Designing a minibinder for a Leptospira DUF1285 protein

A phenylalanine on a strand of the target, a DUF1285 domain-containing protein from Leptospira, lies against successive turns of a helix in our 94-residue binder. Every structure and binding outcome here is computed, not measured.

Target: MEPQSPHSPSPRKFNSEIFVDSEDRWIFRGNRIDQKEVLTYFRQSLREDELGIFIDNRFGEFAENGYLELEGYPIHLVACRESEDTLVFLSESETTYSLKELYFALDKDGCLFAKTPHHKKLKFRPDRNCLSDLSAFLEETKDGTMICFRGEKIAIRETGESPKVPLPPEFSAVPSQGD

Starting binder: SVQKELLKFLEELFKKGPGPEEVKGKIIEKVLDIMGKYPTTLTTVYDLYLMVKEALKENGFSEKEIDEFMKILLKKMLKAYKKLKEEAEKKEKK

In silico complex, binder last:
């Protein structure tokens, strides 16, 4: 959706100095962010564009995109429940997704991940509890594992995908060789 | 910047040497004042939170006192952040 004002400046791009490590921990300037409410707000603000993943720092007309570096998954799916005629997944951003809203696959290390169909970079890791909940709906076939619910079948494909997302090149801490 | 304003305040506060409970009260009051005067993003809120934590460590507060106070401060900061963000969004829709 476009801004309300046609003269509003584009959001400023900057390095948020947030890093999500290979154990999915959020680090800000060397400090682990471990306060659940802070993380929920940050996770709710995550967006993706062609440059990378960023915190959408919107405050009225003030807006800036704070890019972060990912080595792991910034958001977990923490529960999976039956609700009426679908499966519903709860995320660490407190957003819920229905089964049809998610694409499930195995990453390059054989670990399950999920994402929405329009995202290329932003991915979720189902945690142990979510995997336990989901296991009741998994079926093994000769073509792989499928999620099966009330006649719906979704294949879980092996992919070469990774949770890693670098900072945009303009924020690299390491200068290019050609200067 | 909001970081510079908070840093100056903390340096002056600890030079005066008020008792621990007065220090805590003045810090809460100042942080919330800063958040009310300037558009303060969540990243900046967390940066201010860390600045206060470090200042308490440098001025002899125990880990237990710091943990207890920082929980109270963060709760107040996030409540203020949510309220101020909602107010800013209402102005934009006008």
């Amino acid at each position: 959706m476009e801004p309300q004002s046609p003269h509003s400046p584009s959001p400023r791009k900057f390095n948020s100095e947030i890093f999500v490590d290979s154990e999915d921990r959020w680090i800000f300037r060397g400090n682990r962010i471990d306060q659940k409410e802070v993380l929920t707000y940050f996770r709710q603000s995550l967006r993706e564009d062609e440059l990378g993943i960023f915190i959408d720092n919107r405050f009225g007309e003030f807006a800036e995109n704070g890019y972060l570096e990912l080595e792991g998954y910034p958001i977990h799916l923490v529960a999976c429940r039956e609700s009426e005629d679908t499966l519903v997944f709860l995320s660490e951003s407190e957003t819920t997704y229905s089964l049809k809203e998610l694409y499930f696959a195995l990453d390059k290390d054989g670990c399950l991940f999920a994402k929405t169909p329009h995202h290329k970079k932003l991915k979720f890791r189902p945690d142990r509890n979510c995997l336990s909940d989901l296991s009741a709906f998994l079926e093994e076939t000769k073509d792989g594992t499928m999620i099966c619910f009330r006649g719906e079948k979704i294949a879980i494909r092996e992919t070469g995908e990774s949770p890693k997302v670098p900072l945009p090149p303009e924020f690299s801490a390491v200068p290019s060789q050609g200067d | 910047s909001v970081q510079k304003e908070l840093l100056k305040f903390l340096e002056e506060l600890f030079k005066k040497g008020p008792g621990p409970e007065e220090v805590k009260g003045k810090i809460i009051e100042k942080v919330l004042d800063i958040m009310g005067k300037y558009p303060t993003t969540l990243t900046t809120v967390y940066d201010l939170y860390l600045m206060v934590k470090e200042a308490l460590k440098e001025n002899g507060f125990s880990e237990k006192e710091i943990d207890e106070f920082m929980k109270i401060l963060l709760k107040k900061m996030l409540k203020a952040y949510k309220k101020l963000k909602e107010e800013a969004e209402k102005k934009e829709k006008k």

Each step mutates the parent sequence, meaning the best binder so far. Mutated residues always belong to the binder, and the partners they touch to the target.

How does Tyr46 to His affect recognition? This helix 3 tyrosine rests against target Phe28, Ile33, Gln35 and Val38, and hydrogen-bonds to Gln35.

Prediction: Recognition suffers greatly. No reliable binding arrangement emerges, perhaps because a smaller, more polar ring covers this largely hydrophobic patch poorly.

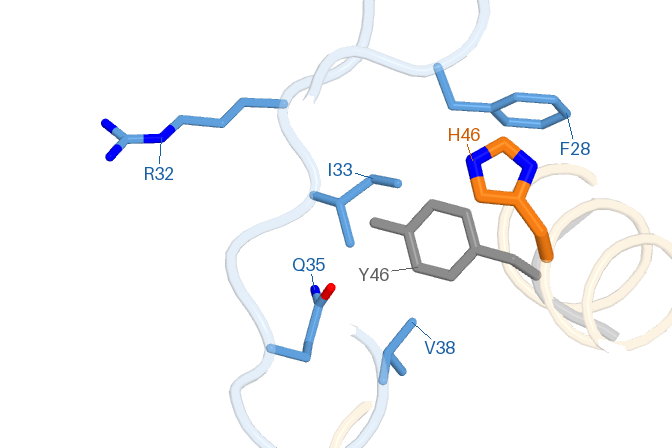
Tyr46 to His, overlaid on the parent pose, with the old side chain gray, the new orange, and target Phe28, Ile33, Gln35 and Val38 blue. Only one of the repeated predictions is pictured each time, with dashes for its possible hydrogen bonds; a bond that most other predictions lack is treated as absent in the text.

Is binding gained or reduced with Tyr46 to Asp, Leu74 to Ala and Glu92 to Met? Tyr46 covers the Phe28 patch; on helix 4, Leu74 touches Gln35 and Val38, and Glu92 touches Gly60.

Prediction: Reduced. The binder shifts, Asp46 keeps only Phe28, Ala74 keeps only Gln35, and Met92 adds Glu61. Lost hydrophobic packing is a plausible cause, though no single mutation can be blamed.

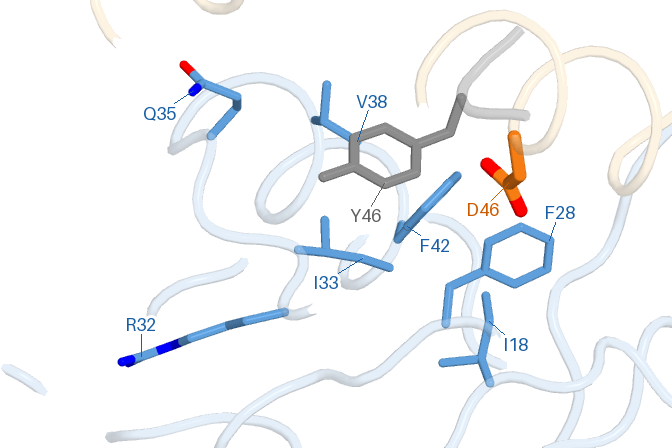
Tyr46 to Asp, with target Phe28, Ile33, Gln35 and Val38.

Is Pro39 to Ala harmful or helpful? This loop proline grazes target Phe59.

Prediction: Harmful, apparently. Alanine brushes Phe59 and Phe62, and binder Thr43 gains target Phe42. These contacts do not explain the loss; proline may stiffen the loop.

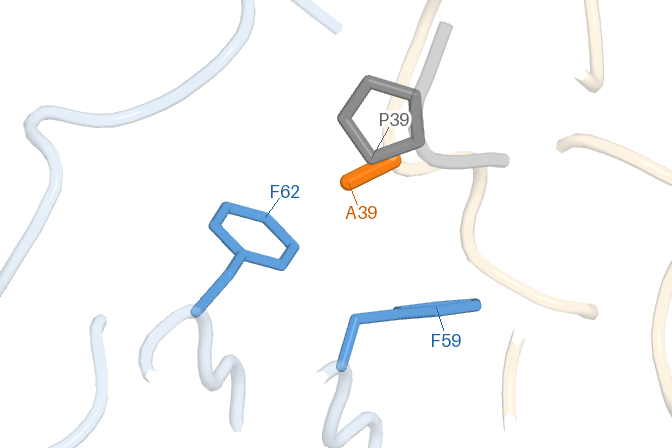
Pro39 to Ala, with target Phe59 and Phe62.

Does Tyr46 to Arg, replacing the ring between target Phe28 and Val38, sacrifice binding strength?

Prediction: Yes, a great deal. In a shifted pose, arginine touches Glu17 and Phe28 and hydrogen-bonds to the Asn15 backbone. A charged side chain probably suits the original patch badly.

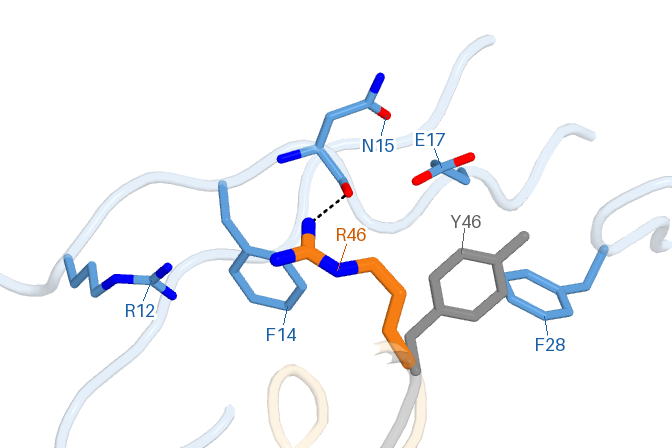
Tyr46 to Arg, with the old binder overlaid on the new pose, beside target Asn15, Glu17 and Phe28.

Do Tyr81 to Phe, Lys82 to Tyr and Glu92 to Ala reduce affinity? Along helix 4, Tyr81 meets target Phe59, Lys82 skims Tyr41, and Glu92 meets Gly60.

Prediction: No, affinity seems to increase, and all three enter the parent sequence. Phe81 spans Tyr41 and Phe59, Tyr82 leans on Tyr41, and Ala92 touches Gly60 and Glu61. Target Tyr41 also gains binder Lys85 while losing binder Leu78. Aromatic packing around Tyr41 may explain the shared gain.

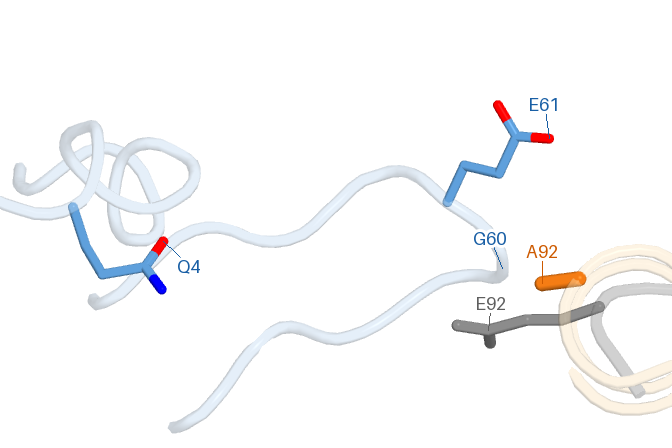
Glu92 to Ala, with target Gly60 and Glu61.

Do Pro39 to Arg, Tyr46 to Phe and Tyr49 to Glu leave binding unchanged? Pro39 now rests on target Phe59, and both tyrosines hydrogen-bond to Gln35.

Prediction: No, binding drops sharply, with no dependable pose. Losing both tyrosine hydroxyls, adding charges or loosening the loop could each contribute.

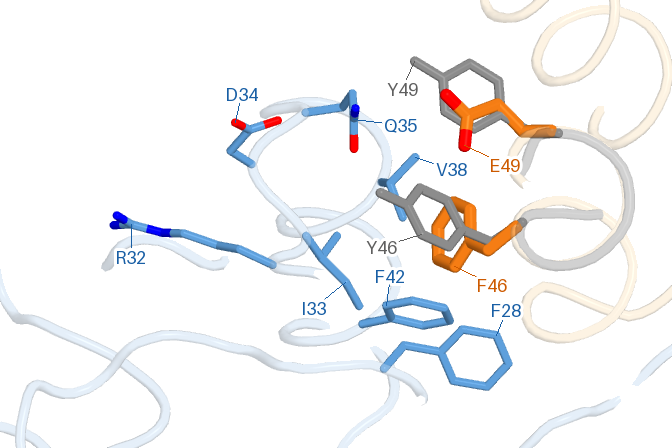
Tyr46 to Phe and Tyr49 to Glu, overlaid on the parent pose, with target Phe28, Gln35 and Val38.

What do Tyr82 to His, Leu84 to Lys and Ala88 to Glu do to recognition? Tyr82 contacts target Tyr41, while the others contact Phe59.

Prediction: Recognition suffers. Each keeps its partner, but binder Leu42 loses target Val38 and binder Lys85 loses target Tyr41. Polar side chains probably make poorer neighbours for the target's rings.

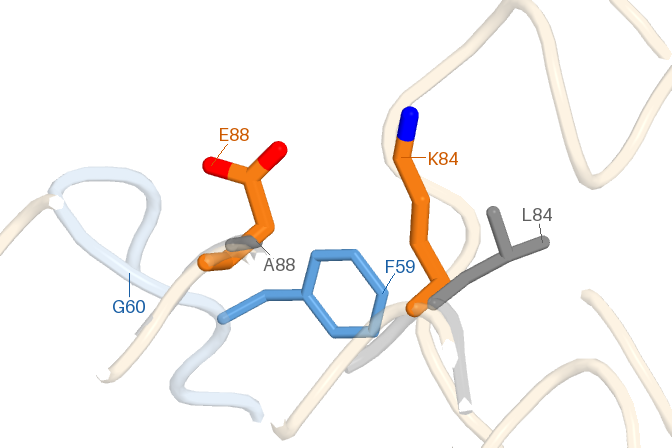
Ala88 to Glu and Leu84 to Lys, with target Phe59 and Gly60.

Is binding gained or reduced with Leu42 to Met? This helix 3 leucine sits against target Val38, Tyr41 and Phe42.

Prediction: Gained, and Met42 joins the parent sequence. Its partners are the same, so contacts alone give no explanation; a flexible, unbranched chain may fit among them better.

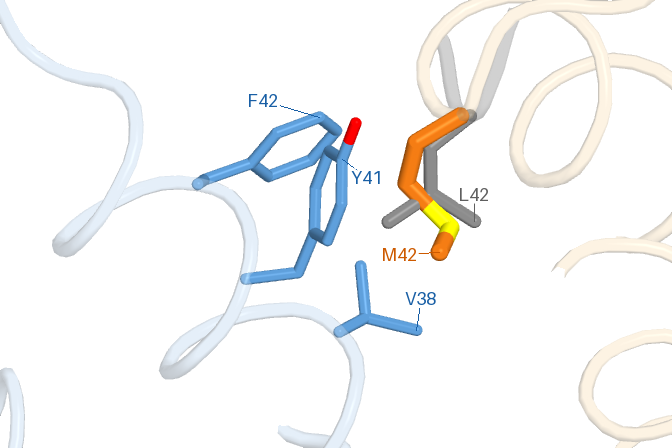
Leu42 to Met, with target Val38, Tyr41 and Phe42.

Is Thr41 to Ser harmful or helpful? This binder loop residue touches target Asn57 and Phe62.

Prediction: Neither, apparently, so threonine stays. Serine keeps only Asn57, suggesting that threonine's methyl group and the Phe62 contact add little.

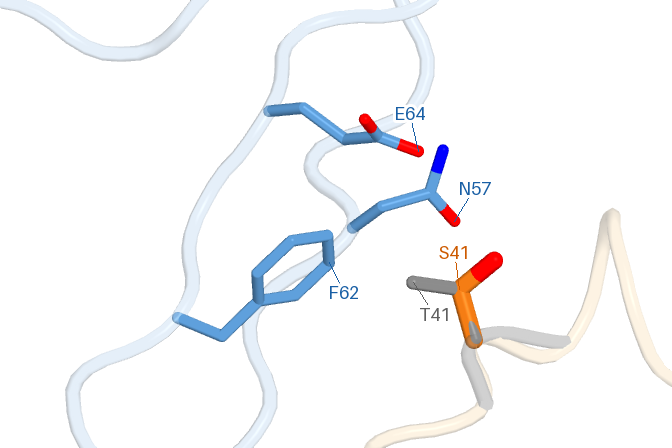
Thr41 to Ser, with target Asn57, Phe62 and Glu64.

Do Pro39 to Trp, Met42 to Pro and Lys85 to Trp sacrifice strength? Pro39 touches target Phe59, Met42 lies among Val38, Tyr41 and Phe42, and Lys85 spans Tyr41 and Phe59.

Prediction: Yes, severely, and the binder cannot be placed with confidence. Proline may distort helix 3, or the bulky tryptophans may crowd Phe59.

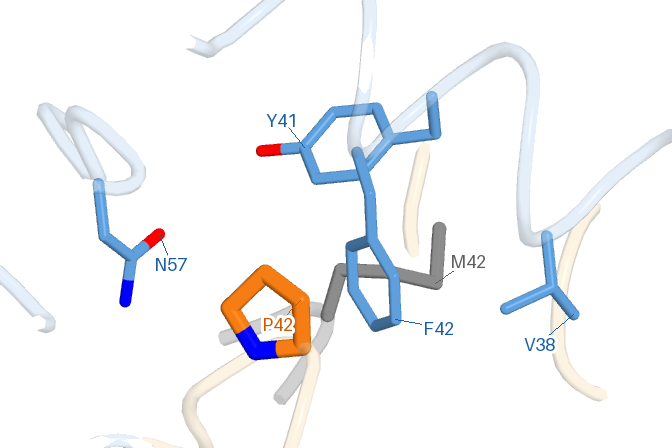
Met42 to Pro, with target Val38, Tyr41, Phe42 and Asn57.

Does Gln3 to Glu reduce affinity? This helix 1 glutamine has no lasting contact with the target.

Prediction: No, affinity seems steady. Glutamate finds no partner either, which probably explains the indifference, and Gln3 stays.

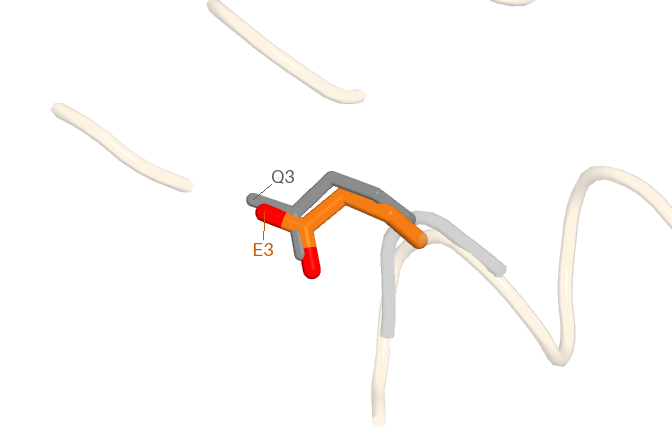
Gln3 to Glu, with no target residue near enough to draw.

Do Phe81 to Tyr, Leu84 to Asp and Ala88 to Tyr leave binding unchanged? All touch target Phe59, and Phe81 also meets Tyr41.

Prediction: No, binding goes down. Tyr81 adds a hydrogen bond to Tyr41 and Tyr88 reaches Gly60, but binder Met42 loses target Val38. Holding charged Asp84 against Phe59 may cost more than the new contacts repay.

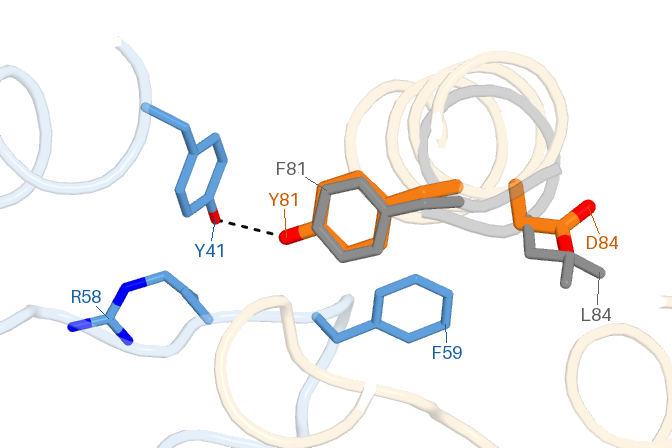
Phe81 to Tyr and Leu84 to Asp, with target Tyr41, Arg58 and Phe59.

How does Ala92 to Glu, restoring the starting residue beside target Gly60, affect recognition?

Prediction: Recognition looks essentially the same, and Ala92 stays. Glutamate only grazes Gly60 and Glu61. This suggests that the earlier joint gain came mainly from Phe81, Tyr82 or both.

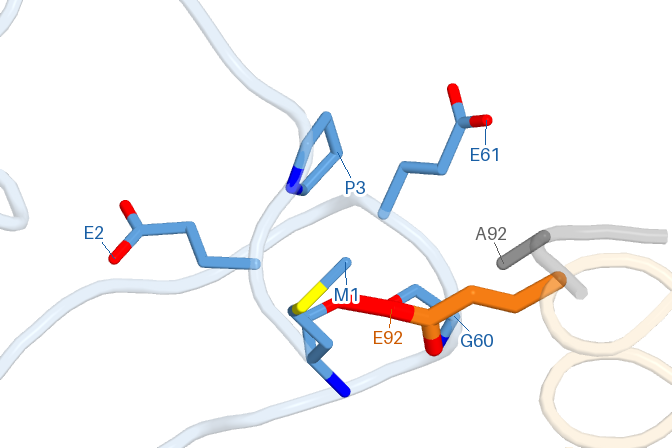
Ala92 to Glu, with target Gly60 and Glu61.

Is binding gained or reduced with Pro39 to Ile, Thr41 to Ser and Met42 to Leu? Pro39 meets target Phe59, Thr41 meets Asn57 and Phe62, and Met42 meets Val38, Tyr41 and Phe42.

Prediction: Neither, and the parent sequence stands. Leu42 keeps those partners, while Ile39 and Ser41 make only glancing contact. Binder Thr40 now touches target Phe59 and Phe62 and hydrogen-bonds through its backbone to Asn57, possibly offsetting the loss of methionine.

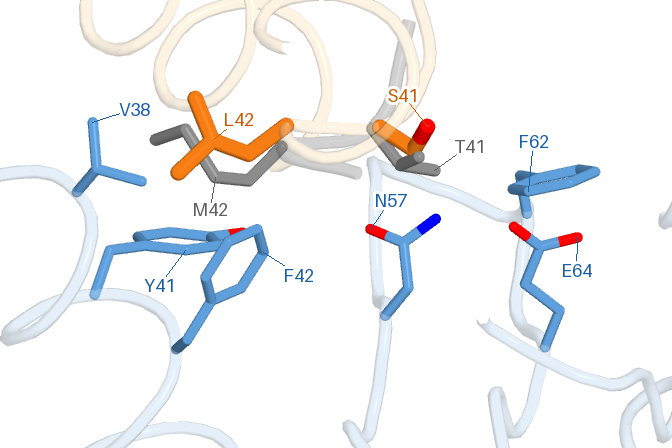
Met42 to Leu and Thr41 to Ser, with target Val38, Tyr41, Phe42 and Asn57.

Are Val31 to Ala, Met42 to Phe and Asp47 to Ser harmful or helpful? Val31, on helix 2, has no regular target partner; Met42 occupies the Tyr41 patch; Asp47 touches Phe28 and forms a salt bridge with Arg29.

Prediction: Harmful, apparently. Phe42 of the binder keeps methionine's partners and Ala31 still has none, but Ser47 loses the salt bridge. That loss, crowding by the new ring, or weaker packing inside the binder could be responsible.

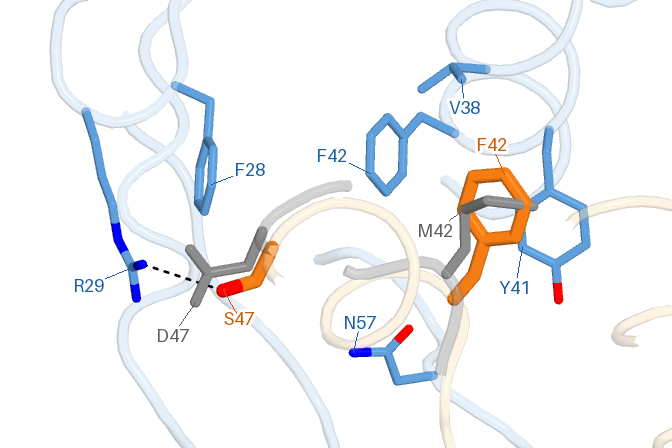
Met42 to Phe and Asp47 to Ser, with target Phe28, Arg29, Val38, Tyr41 and Phe42.

Does Tyr46 to Phe alone sacrifice strength? The tyrosine covers target Phe28, Ile33, Gln35 and Val38, and hydrogen-bonds to Gln35.

Prediction: No, strength is preserved, and Tyr46 stays. Phenylalanine keeps the packing without the hydrogen bond. Set beside His, Asp and Arg, this suggests that the hydrophobic ring matters more than the hydroxyl.

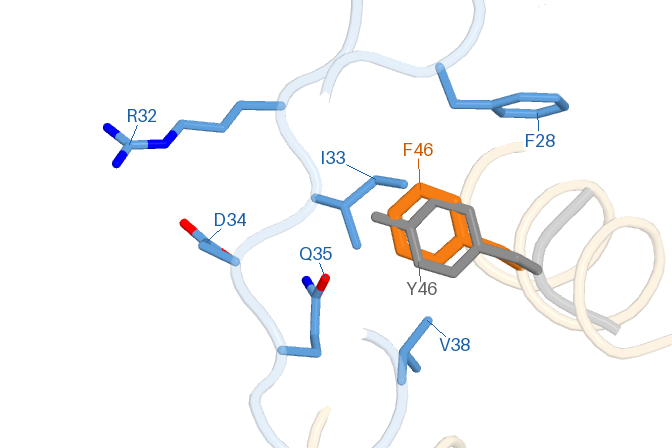
Tyr46 to Phe, with target Phe28, Ile33, Gln35 and Val38.

The best design carries Leu42 to Met, Tyr81 to Phe, Lys82 to Tyr and Glu92 to Ala. It is predicted to bind far better than the start, with a confidently modelled interface.

Final binder: SVQKELLKFLEELFKKGPGPEEVKGKIIEKVLDIMGKYPTTMTTVYDLYLMVKEALKENGFSEKEIDEFMKILLKKMLKAFYKLKEEAEKKAKK

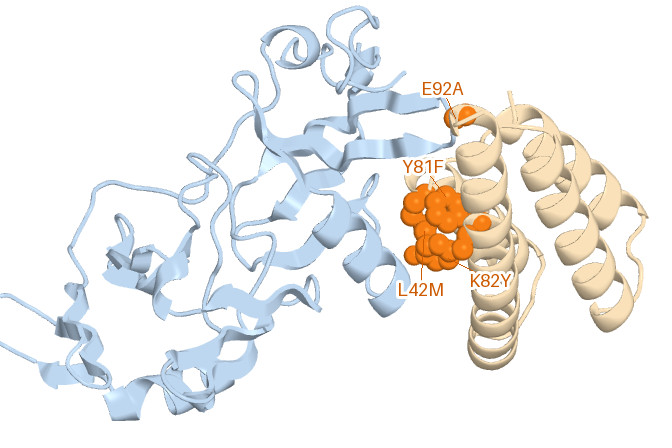
The final complex, with the target pale blue, the binder pale orange and the changed side chains as orange spheres.

The predictions favor hydrophobic cover from binder helices 3 and 4. Position 46 does best with Tyr or Phe against target Phe28, Ile33, Gln35 and Val38. Position 42 favors Met against target Val38, Tyr41 and Phe42, with Leu workable. Binder Phe81 and Tyr82 together suit target Tyr41, while nonpolar Leu84 and Ala88 suit target Phe59. Binder Asp47 and Tyr49 seem worth keeping for their polar bonds to target Arg29 and Gln35, though neither was changed alone. Binder positions 3, 41 and 92 tolerate the single swaps tried.

The predictions disfavor His or charged residues at binder position 46 and Ala at 39. Less certainly, since these came in combinations, they also disfavor Pro or Phe at 42, Trp at 39 and 85, and charges at 84 and 88.